Minibinder edits against a Caballeronia maturase-domain protein

The target is a group II intron maturase-specific domain-containing protein from an unclassified Caballeronia, possibly a single domain of it.

Target sequence: MIKPARQSIQRFLRKLRGVVKGSAALRQDLLIRALNPLIRGWANYHRHVVAKQIFSAVGHAIWQCLWRWARHRHPSKGARWVQRKYFWTVGAQRWVFGTTTGKTLSTGKPELLTLYDIAS

Starting binder: SRRERVFALSSRMNEAADAFAAAGSDAGKRAAVRRFRSLVREYLRLFTPGEPTEAQVQEVAQLIATVYNDRMLEYLQ

Structure prediction before any mutation:
Amino acid sequence: MIKPARQSIQRFLRKLRGVVKGSAALRQDLLIRALNPLIRGWANYHRHVVAKQIFSAVGHAIWQCLWRWARHRHPSKGARWVQRKYFWTVGAQRWVFGTTTGKTLSTGKPELLTLYDIAS
Amino acid sequence: SRRERVFALSSRMNEAADAFAAAGSDAGKRAAVRRFRSLVREYLRLFTPGEPTEAQVQEVAQLIATVYNDRMLEYLQ
């Protein structure tokens, strides 16, 4: 028997994959703005009905999709270079997919536009 | 750290998915999927104190494979 929650999760991930694959040349900020509503909407609907282990696995799958996007844009660059270009450390969280907005916070740190973290 | 081990497994998962796509034979594709599933088992061990069940490995493998290639799902049944 196919569980309704699994089908919903797979449908979401296929949609996310499709958006990412169709955005191979898109700027990172535009990709983030396209993805955040999809991710936030799914997470808000499913946060309290999906097991924590599965929710974490979905977050990992999203990250994998974006990691592949980033690497495919720069086939001649090493993984550390790609990591530094597209990912940030924000507080205790490493590998946060994001880009600068061009503004500087009062702390002297750059303001970031980041991908929505479903674990938050 | 756990995060570093997750990233290392992710790199190996990407390699298995690439091997699946590049394989010219059904046997090659099955081997790549077996490697992918084994890496999912290692991933689950990082978050579970005991050995993950085969049902857990299967479910997570199908979910993670979805972002790589729907044809891998055919080999994960």

Every structure and binding outcome described here is a computational prediction, not a measurement.

Trial 1. T66E and D70W are made together on the starting binder, the first reference. Binder Thr66, in helix 3, lies against target Gln10, Leu13 and Arg14 and makes a backbone hydrogen bond to Arg17; binder Asp70, in helix 4, forms salt bridges with target Arg14 and Arg17. The pair is predicted to weaken binding and is dropped. The variant cannot be placed reliably, and this trial alone does not separate the edits.

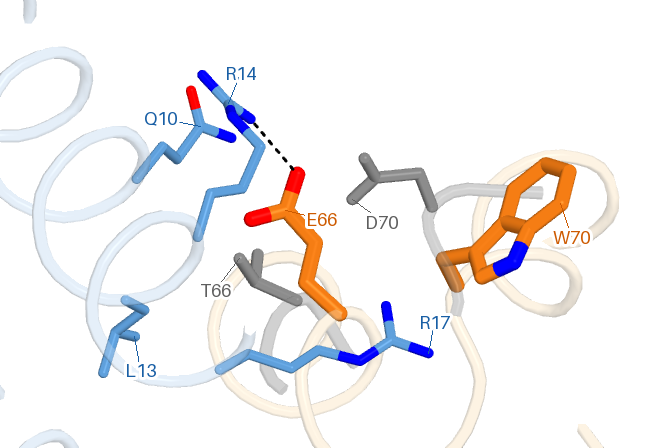
T66E and D70W beside target Gln10, Leu13, Arg14 and Arg17, with old side chains in gray, new ones in orange and target residues in blue. Here and below, any dashes link polar atoms that lie close in one sampled model; the text counts only contacts that most of the models share.

Trial 2. V67W enlarges a helix 3 residue that nestles against target Leu13, Ala61 and Cys65. This is expected to hurt badly, and Val67 stays. No dependable bound structure emerges. The site is hydrophobic, but probably too tight for an indole ring.

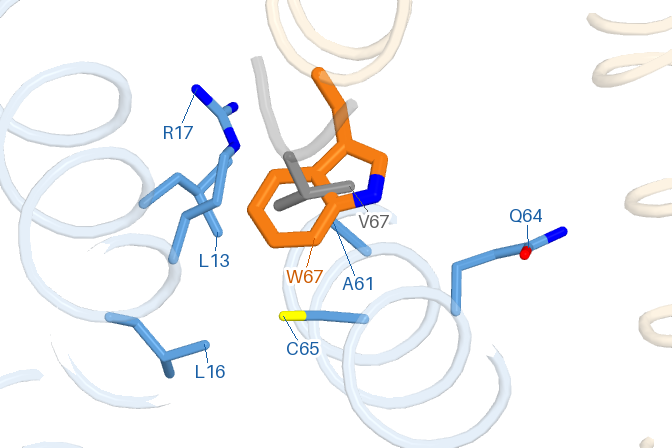
V67W among target Leu13, Leu16, Arg17, Ala61, Gln64 and Cys65.

Trial 3. D70W alone removes the aspartate that pairs with target Arg14 and Arg17. It is predicted to strengthen binding and becomes the reference. Binder Trp70 only grazes target Arg17, so its own contacts do not explain the gain. Elsewhere, binder Phe7 reaches target Trp67 and binder Tyr68 hydrogen-bonds to target His60, while several polar links disappear. The comparison points to T66E as the liability in trial 1, perhaps because it puts a charge beside target Leu13.

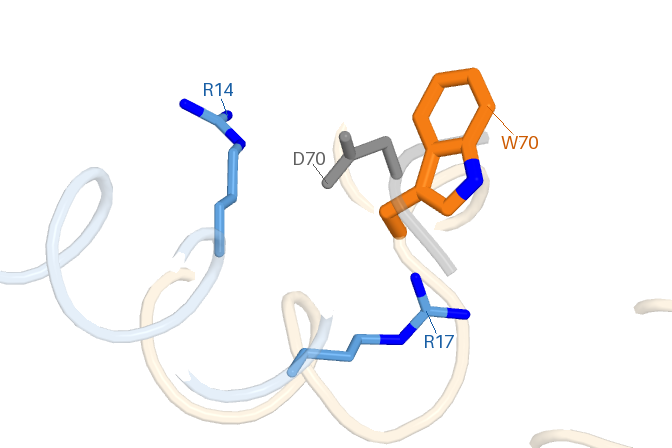
D70W next to target Arg14 and Arg17.

Trial 4. F7V shrinks a helix 1 residue whose ring rests on target Trp63, Trp67 and Trp95. The edit is expected to help greatly and is carried forward. Valine keeps target Trp63 and Trp95 but gives up Trp67. Binder Arg3 now leans on target Trp63, and binder Glu4 hydrogen-bonds to target Trp95. In this background, the smaller side chain may let the start of helix 1 settle better against the tryptophans.

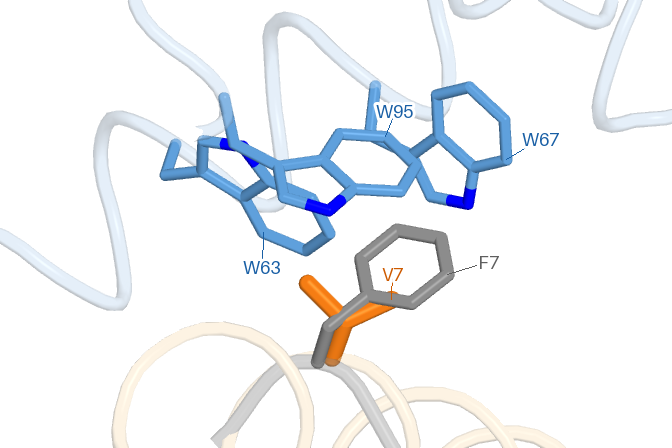
F7V with target Trp63, Trp67 and Trp95.

Trial 5. S10P replaces a helix 1 serine that touches target Trp63 and hydrogen-bonds to target Gln64. Binding is predicted to weaken sharply, so the reference stands. The variant's position on the target is uncertain. Proline lacks both the hydroxyl and the backbone NH, and likely distorts the helix as well as losing the bond.

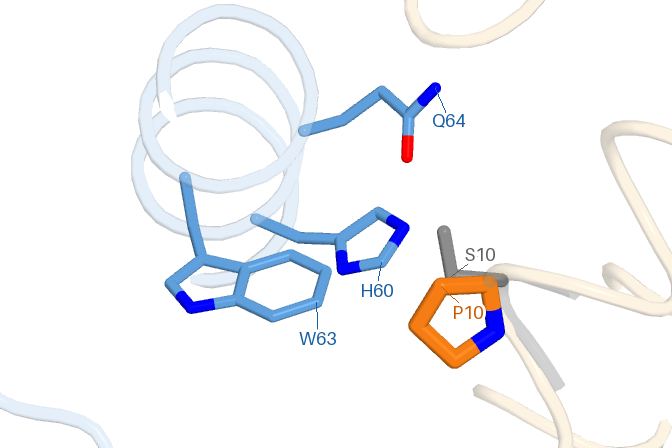
S10P laid onto the earlier design's pose, near target His60, Trp63 and Gln64.

Trial 6. L44P alters helix 2, where binder Leu44 contacts target Gln53. The change is expected to hurt severely and is discarded. No trustworthy complex is obtained. Proline within a helix plausibly damages the binder's fold, which would matter more than the lost contact.

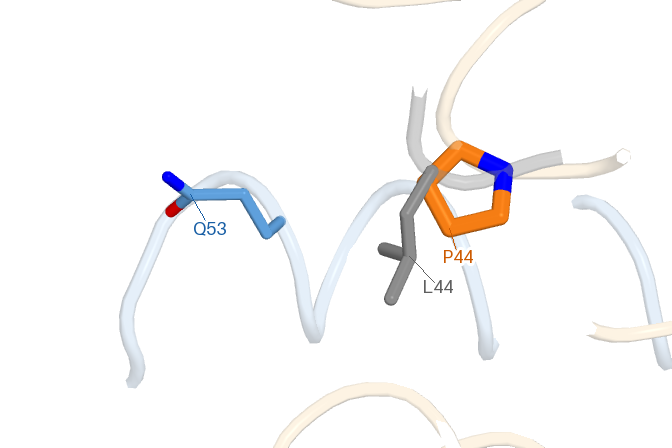
L44P beside target Gln53.

Trial 7. F47R and V67L come together. Binder Phe47, in helix 2, just brushes target Ser56; binder Val67 sits against target Ala61, Gln64 and Cys65, with a backbone hydrogen bond to Arg68. Together they are predicted to weaken binding greatly, and neither is kept. There is no reliable model of the complex. Leucine may fit the valine site poorly, or arginine may be unwelcome near a positively charged target; the effects cannot be separated.

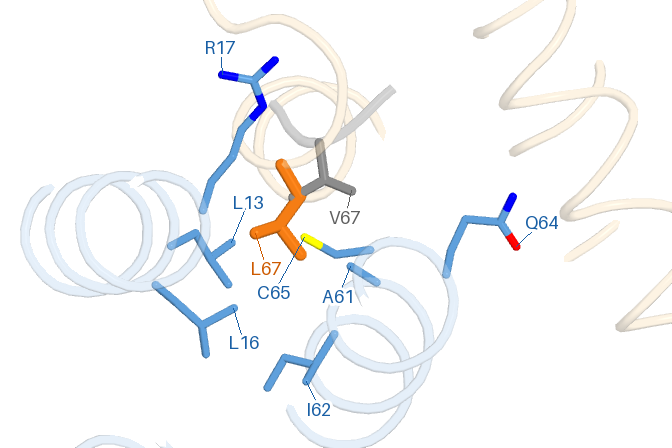
V67L among target Leu13, Leu16, Arg17, Ala61, Gln64 and Cys65.

Trial 8. S10M puts a long, nonpolar side chain where binder Ser10 meets target Trp63 and Gln64. It is expected to hurt a great deal, and serine is retained. The binder moves, with its Met10 landing on target Ser56, Ala57 and His60. Binder Arg3 leaves target Trp63 and Trp95 for Gln93 and Asp117. Methionine seems too large for the original site and cannot replace the hydroxyl's bond.

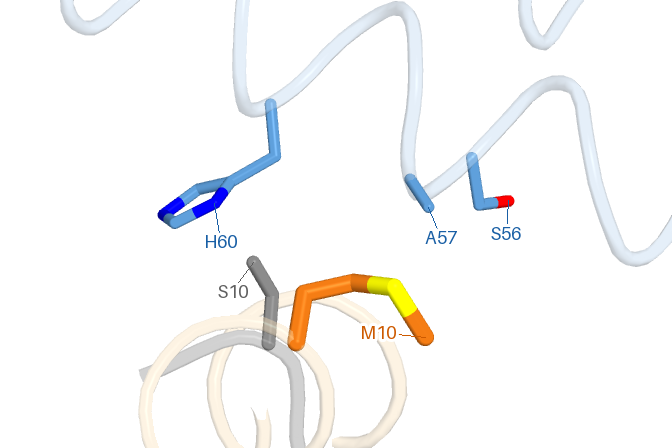
S10M with the old binder laid onto the new pose, near target Ser56, Ala57 and His60.

Trial 9. V7R brings a charge to the binder position touching target Trp63 and Trp95. A large weakening of binding is predicted, and the edit is set aside. The variant finds no convincing placement. Arginine can stack on tryptophan, but here the cost of burying its charge probably dominates.

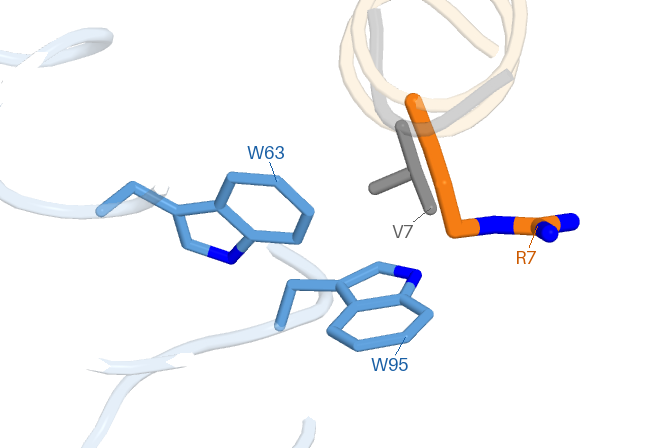
V7R between target Trp63 and Trp95.

Trial 10. E59D shortens a helix 3 glutamate that lies against target Ile54. This is predicted to strengthen binding, and the variant becomes the reference. Binder Asp59 makes only glancing contact with target Arg6 and Ile54, and no new interaction appears elsewhere. The contacts offer no clear explanation, though drawing a carboxylate back from the hydrophobic isoleucine could be favorable.

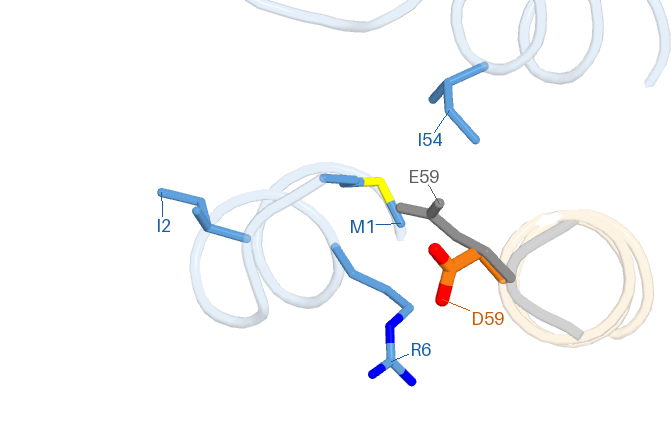
E59D near target Met1, Ile2, Arg6 and Ile54.

Trial 11. V7F restores the original ring where binder Val7 touches target Trp63 and Trp95. The reversal is expected to hurt considerably, so the reference keeps valine. Binder Phe7 adds contact with target Trp67, and binder Tyr68 gains a hydrogen bond to target Gln64. These additions do not account for the loss. As in trial 4, the ring may simply fit less well with the helix in this arrangement.

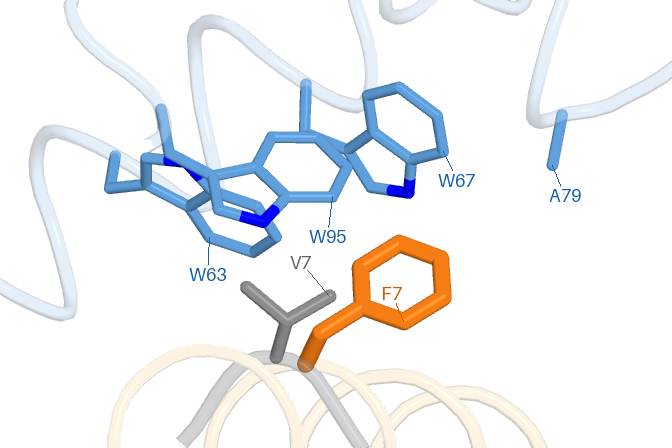
V7F with target Trp63, Trp67, Ala79 and Trp95.

Trial 12. S10H substitutes an imidazole for the binder hydroxyl that bonds to target Gln64, beside Trp63. It is predicted to weaken binding markedly and is not kept. The bound arrangement is unresolved. Histidine can form hydrogen bonds, so this result, alongside methionine's, suggests that space is limiting.

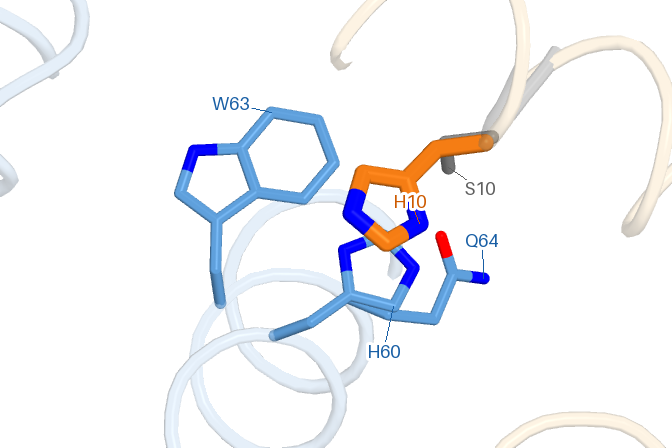
S10H laid onto the earlier design's pose, near target His60, Trp63 and Gln64.

Trial 13. N14G removes a helix 1 amide that hydrogen-bonds to target Gln64 and Arg68. The edit is expected to hurt substantially, and Asn14 remains. The prediction yields no credible docked structure. Glycine cannot supply those side-chain bonds and also favors helices poorly; either could contribute.

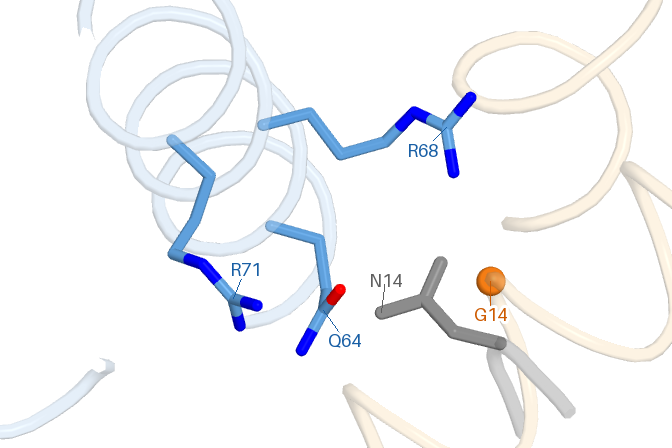
N14G facing target Gln64, Arg68 and Arg71.

Trial 14. D59F replaces the binder aspartate that skims target Arg6 and Ile54. Binding is predicted to strengthen, and this design is the new reference. Binder Phe59 rests against target Arg6, Ile54 and Ala57, likely covering a nonpolar patch that suits neither acid as well. The binder also repositions: its Val6 meets target Trp63, its Val7 meets target Trp67, and its Arg3 hydrogen-bonds to target Thr89. Binder Glu4 loses its links to target Arg94 and Trp95.

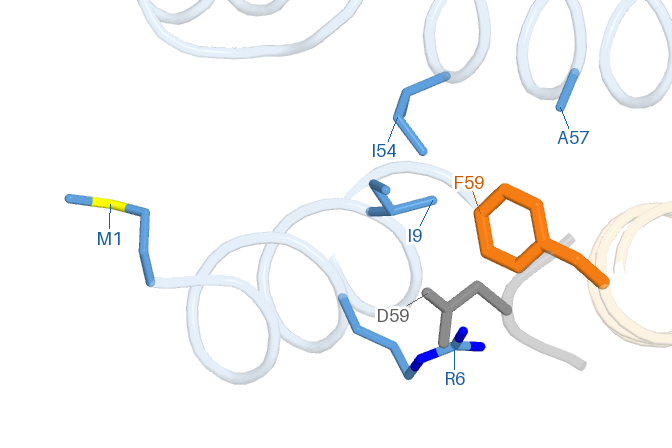
D59F with target Met1, Arg6, Ile9, Ile54 and Ala57.

Trial 15. S10M and Y68M are combined. Binder Ser10 and Tyr68 both hydrogen-bond to target Gln64, and the tyrosine, in helix 3, also lies along target Gln64 and Arg68. The combination is expected to hurt and is dropped. The binder shifts, leaving its Met10 on target His60 and its Met68 on target Gln64, with neither hydrogen bond preserved. S10M was already unfavorable on an earlier reference, so the share due to Y68M is unknown.

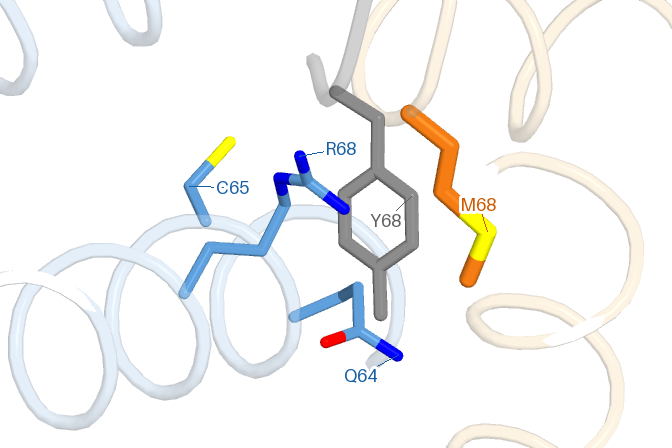
Y68M beside target Gln64, Cys65 and Arg68.

Trial 16. V67I adds a methylene to the binder valine, which now contacts target Leu13 and Cys65 and makes a backbone hydrogen bond to Arg17. Predicted binding is essentially unchanged, and the reference stays. Isoleucine preserves these contacts and adds target Ala61, while binder Asp18 loses its salt bridge with target Arg68. The site seems to tolerate a modest extension that keeps valine's beta-branched shape.

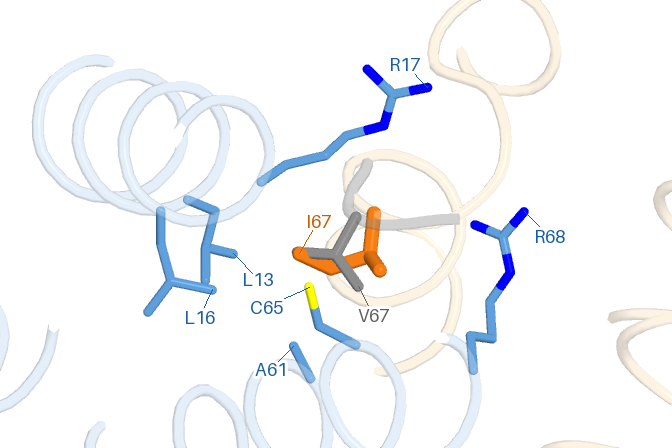
V67I among target Leu13, Leu16, Arg17, Ala61, Cys65 and Arg68.

Trial 17. V7F and S11D are made together in helix 1. Binder Val7 now touches target Trp67 and Ala79, and binder Ser11 lies at the edge of target Trp67 and Arg71. The pair is predicted to strengthen binding, and both edits are carried forward. Binder Phe7 contacts target Trp63, Trp67, Gln83 and Trp95. Binder Asp11 rests on and hydrogen-bonds to target Trp67, and forms a salt bridge with target Arg71. That charge pairing may help, or the binder's move in trial 14 may have made room for the ring. Neither edit is tested alone on this reference, so neither can take the credit.

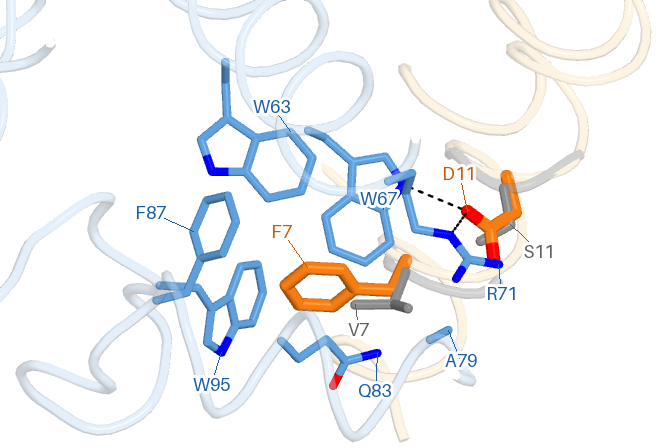
V7F and S11D with target Trp63, Trp67, Arg71, Gln83 and Trp95.

Trial 18. Y43Q replaces a helix 2 tyrosine that both leans on and hydrogen-bonds to target His60. It is expected to hurt, and tyrosine is kept. Binder Gln43 hydrogen-bonds to target His60 and Gln64 but loses the close packing, and binder Val67 parts from target Ala61. The extra polar bond apparently does not repay the loss of the ring.

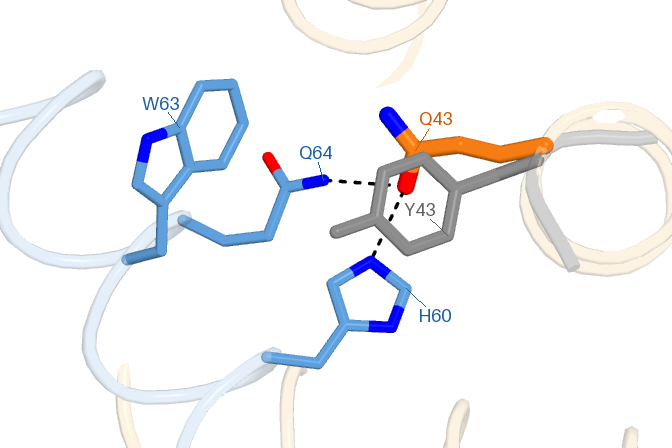
Y43Q near target His60, Trp63 and Gln64.

The best design overall comes from trial 17 and is predicted to bind far more strongly than the start. Its modelled interface is confident. With position 7 back at phenylalanine, its net edits are S11D, E59F and D70W.

Final binder: SRRERVFALSDRMNEAADAFAAAGSDAGKRAAVRRFRSLVREYLRLFTPGEPTEAQVQFVAQLIATVYNWRMLEYLQ

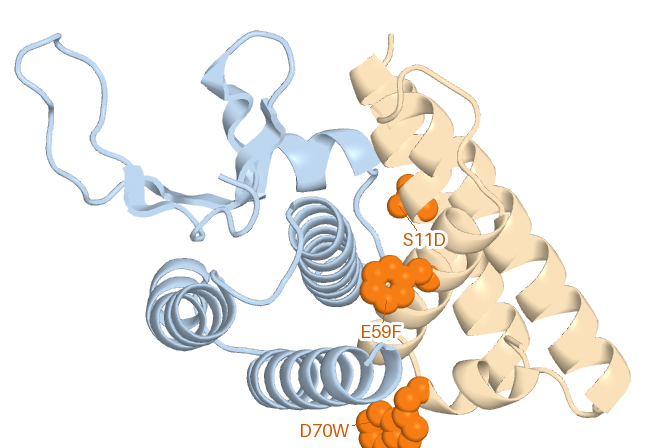
The whole final complex, with the target in pale blue, the binder in pale orange and side chains that differ from the start as orange spheres.

The predictions favor a binder whose helices 1 and 3 carry most of the interface. On helix 1, position 7 suits a hydrophobic side chain against the target's tryptophans: valine in the earlier arrangement, or phenylalanine once Phe59 and Asp11 are present. A small serine is favored at position 10, bonding to target Gln64. Binder Asp11 and Asn14 supply polar partners for target Arg71 and Arg68.

On helix 3, the models favor phenylalanine at 59 over target Ile54 and Ala57, threonine at 66, and valine or isoleucine at 67 against target Leu13 and Cys65. Binder Leu63 and Tyr68 also sit in the interface, though neither is tested alone. Beyond these helices, tyrosine is preferred to glutamine at 43, beside target His60, and tryptophan to aspartate at 70, beside target Arg14.

The predictions argue against proline at binder positions 10 and 44, bulk at 10 and 67, arginine at 7, glycine at 14 and probably glutamate at 66. Despite the target's many arginines, acidic residues are not favored everywhere, and added contacts do not reliably improve predicted binding.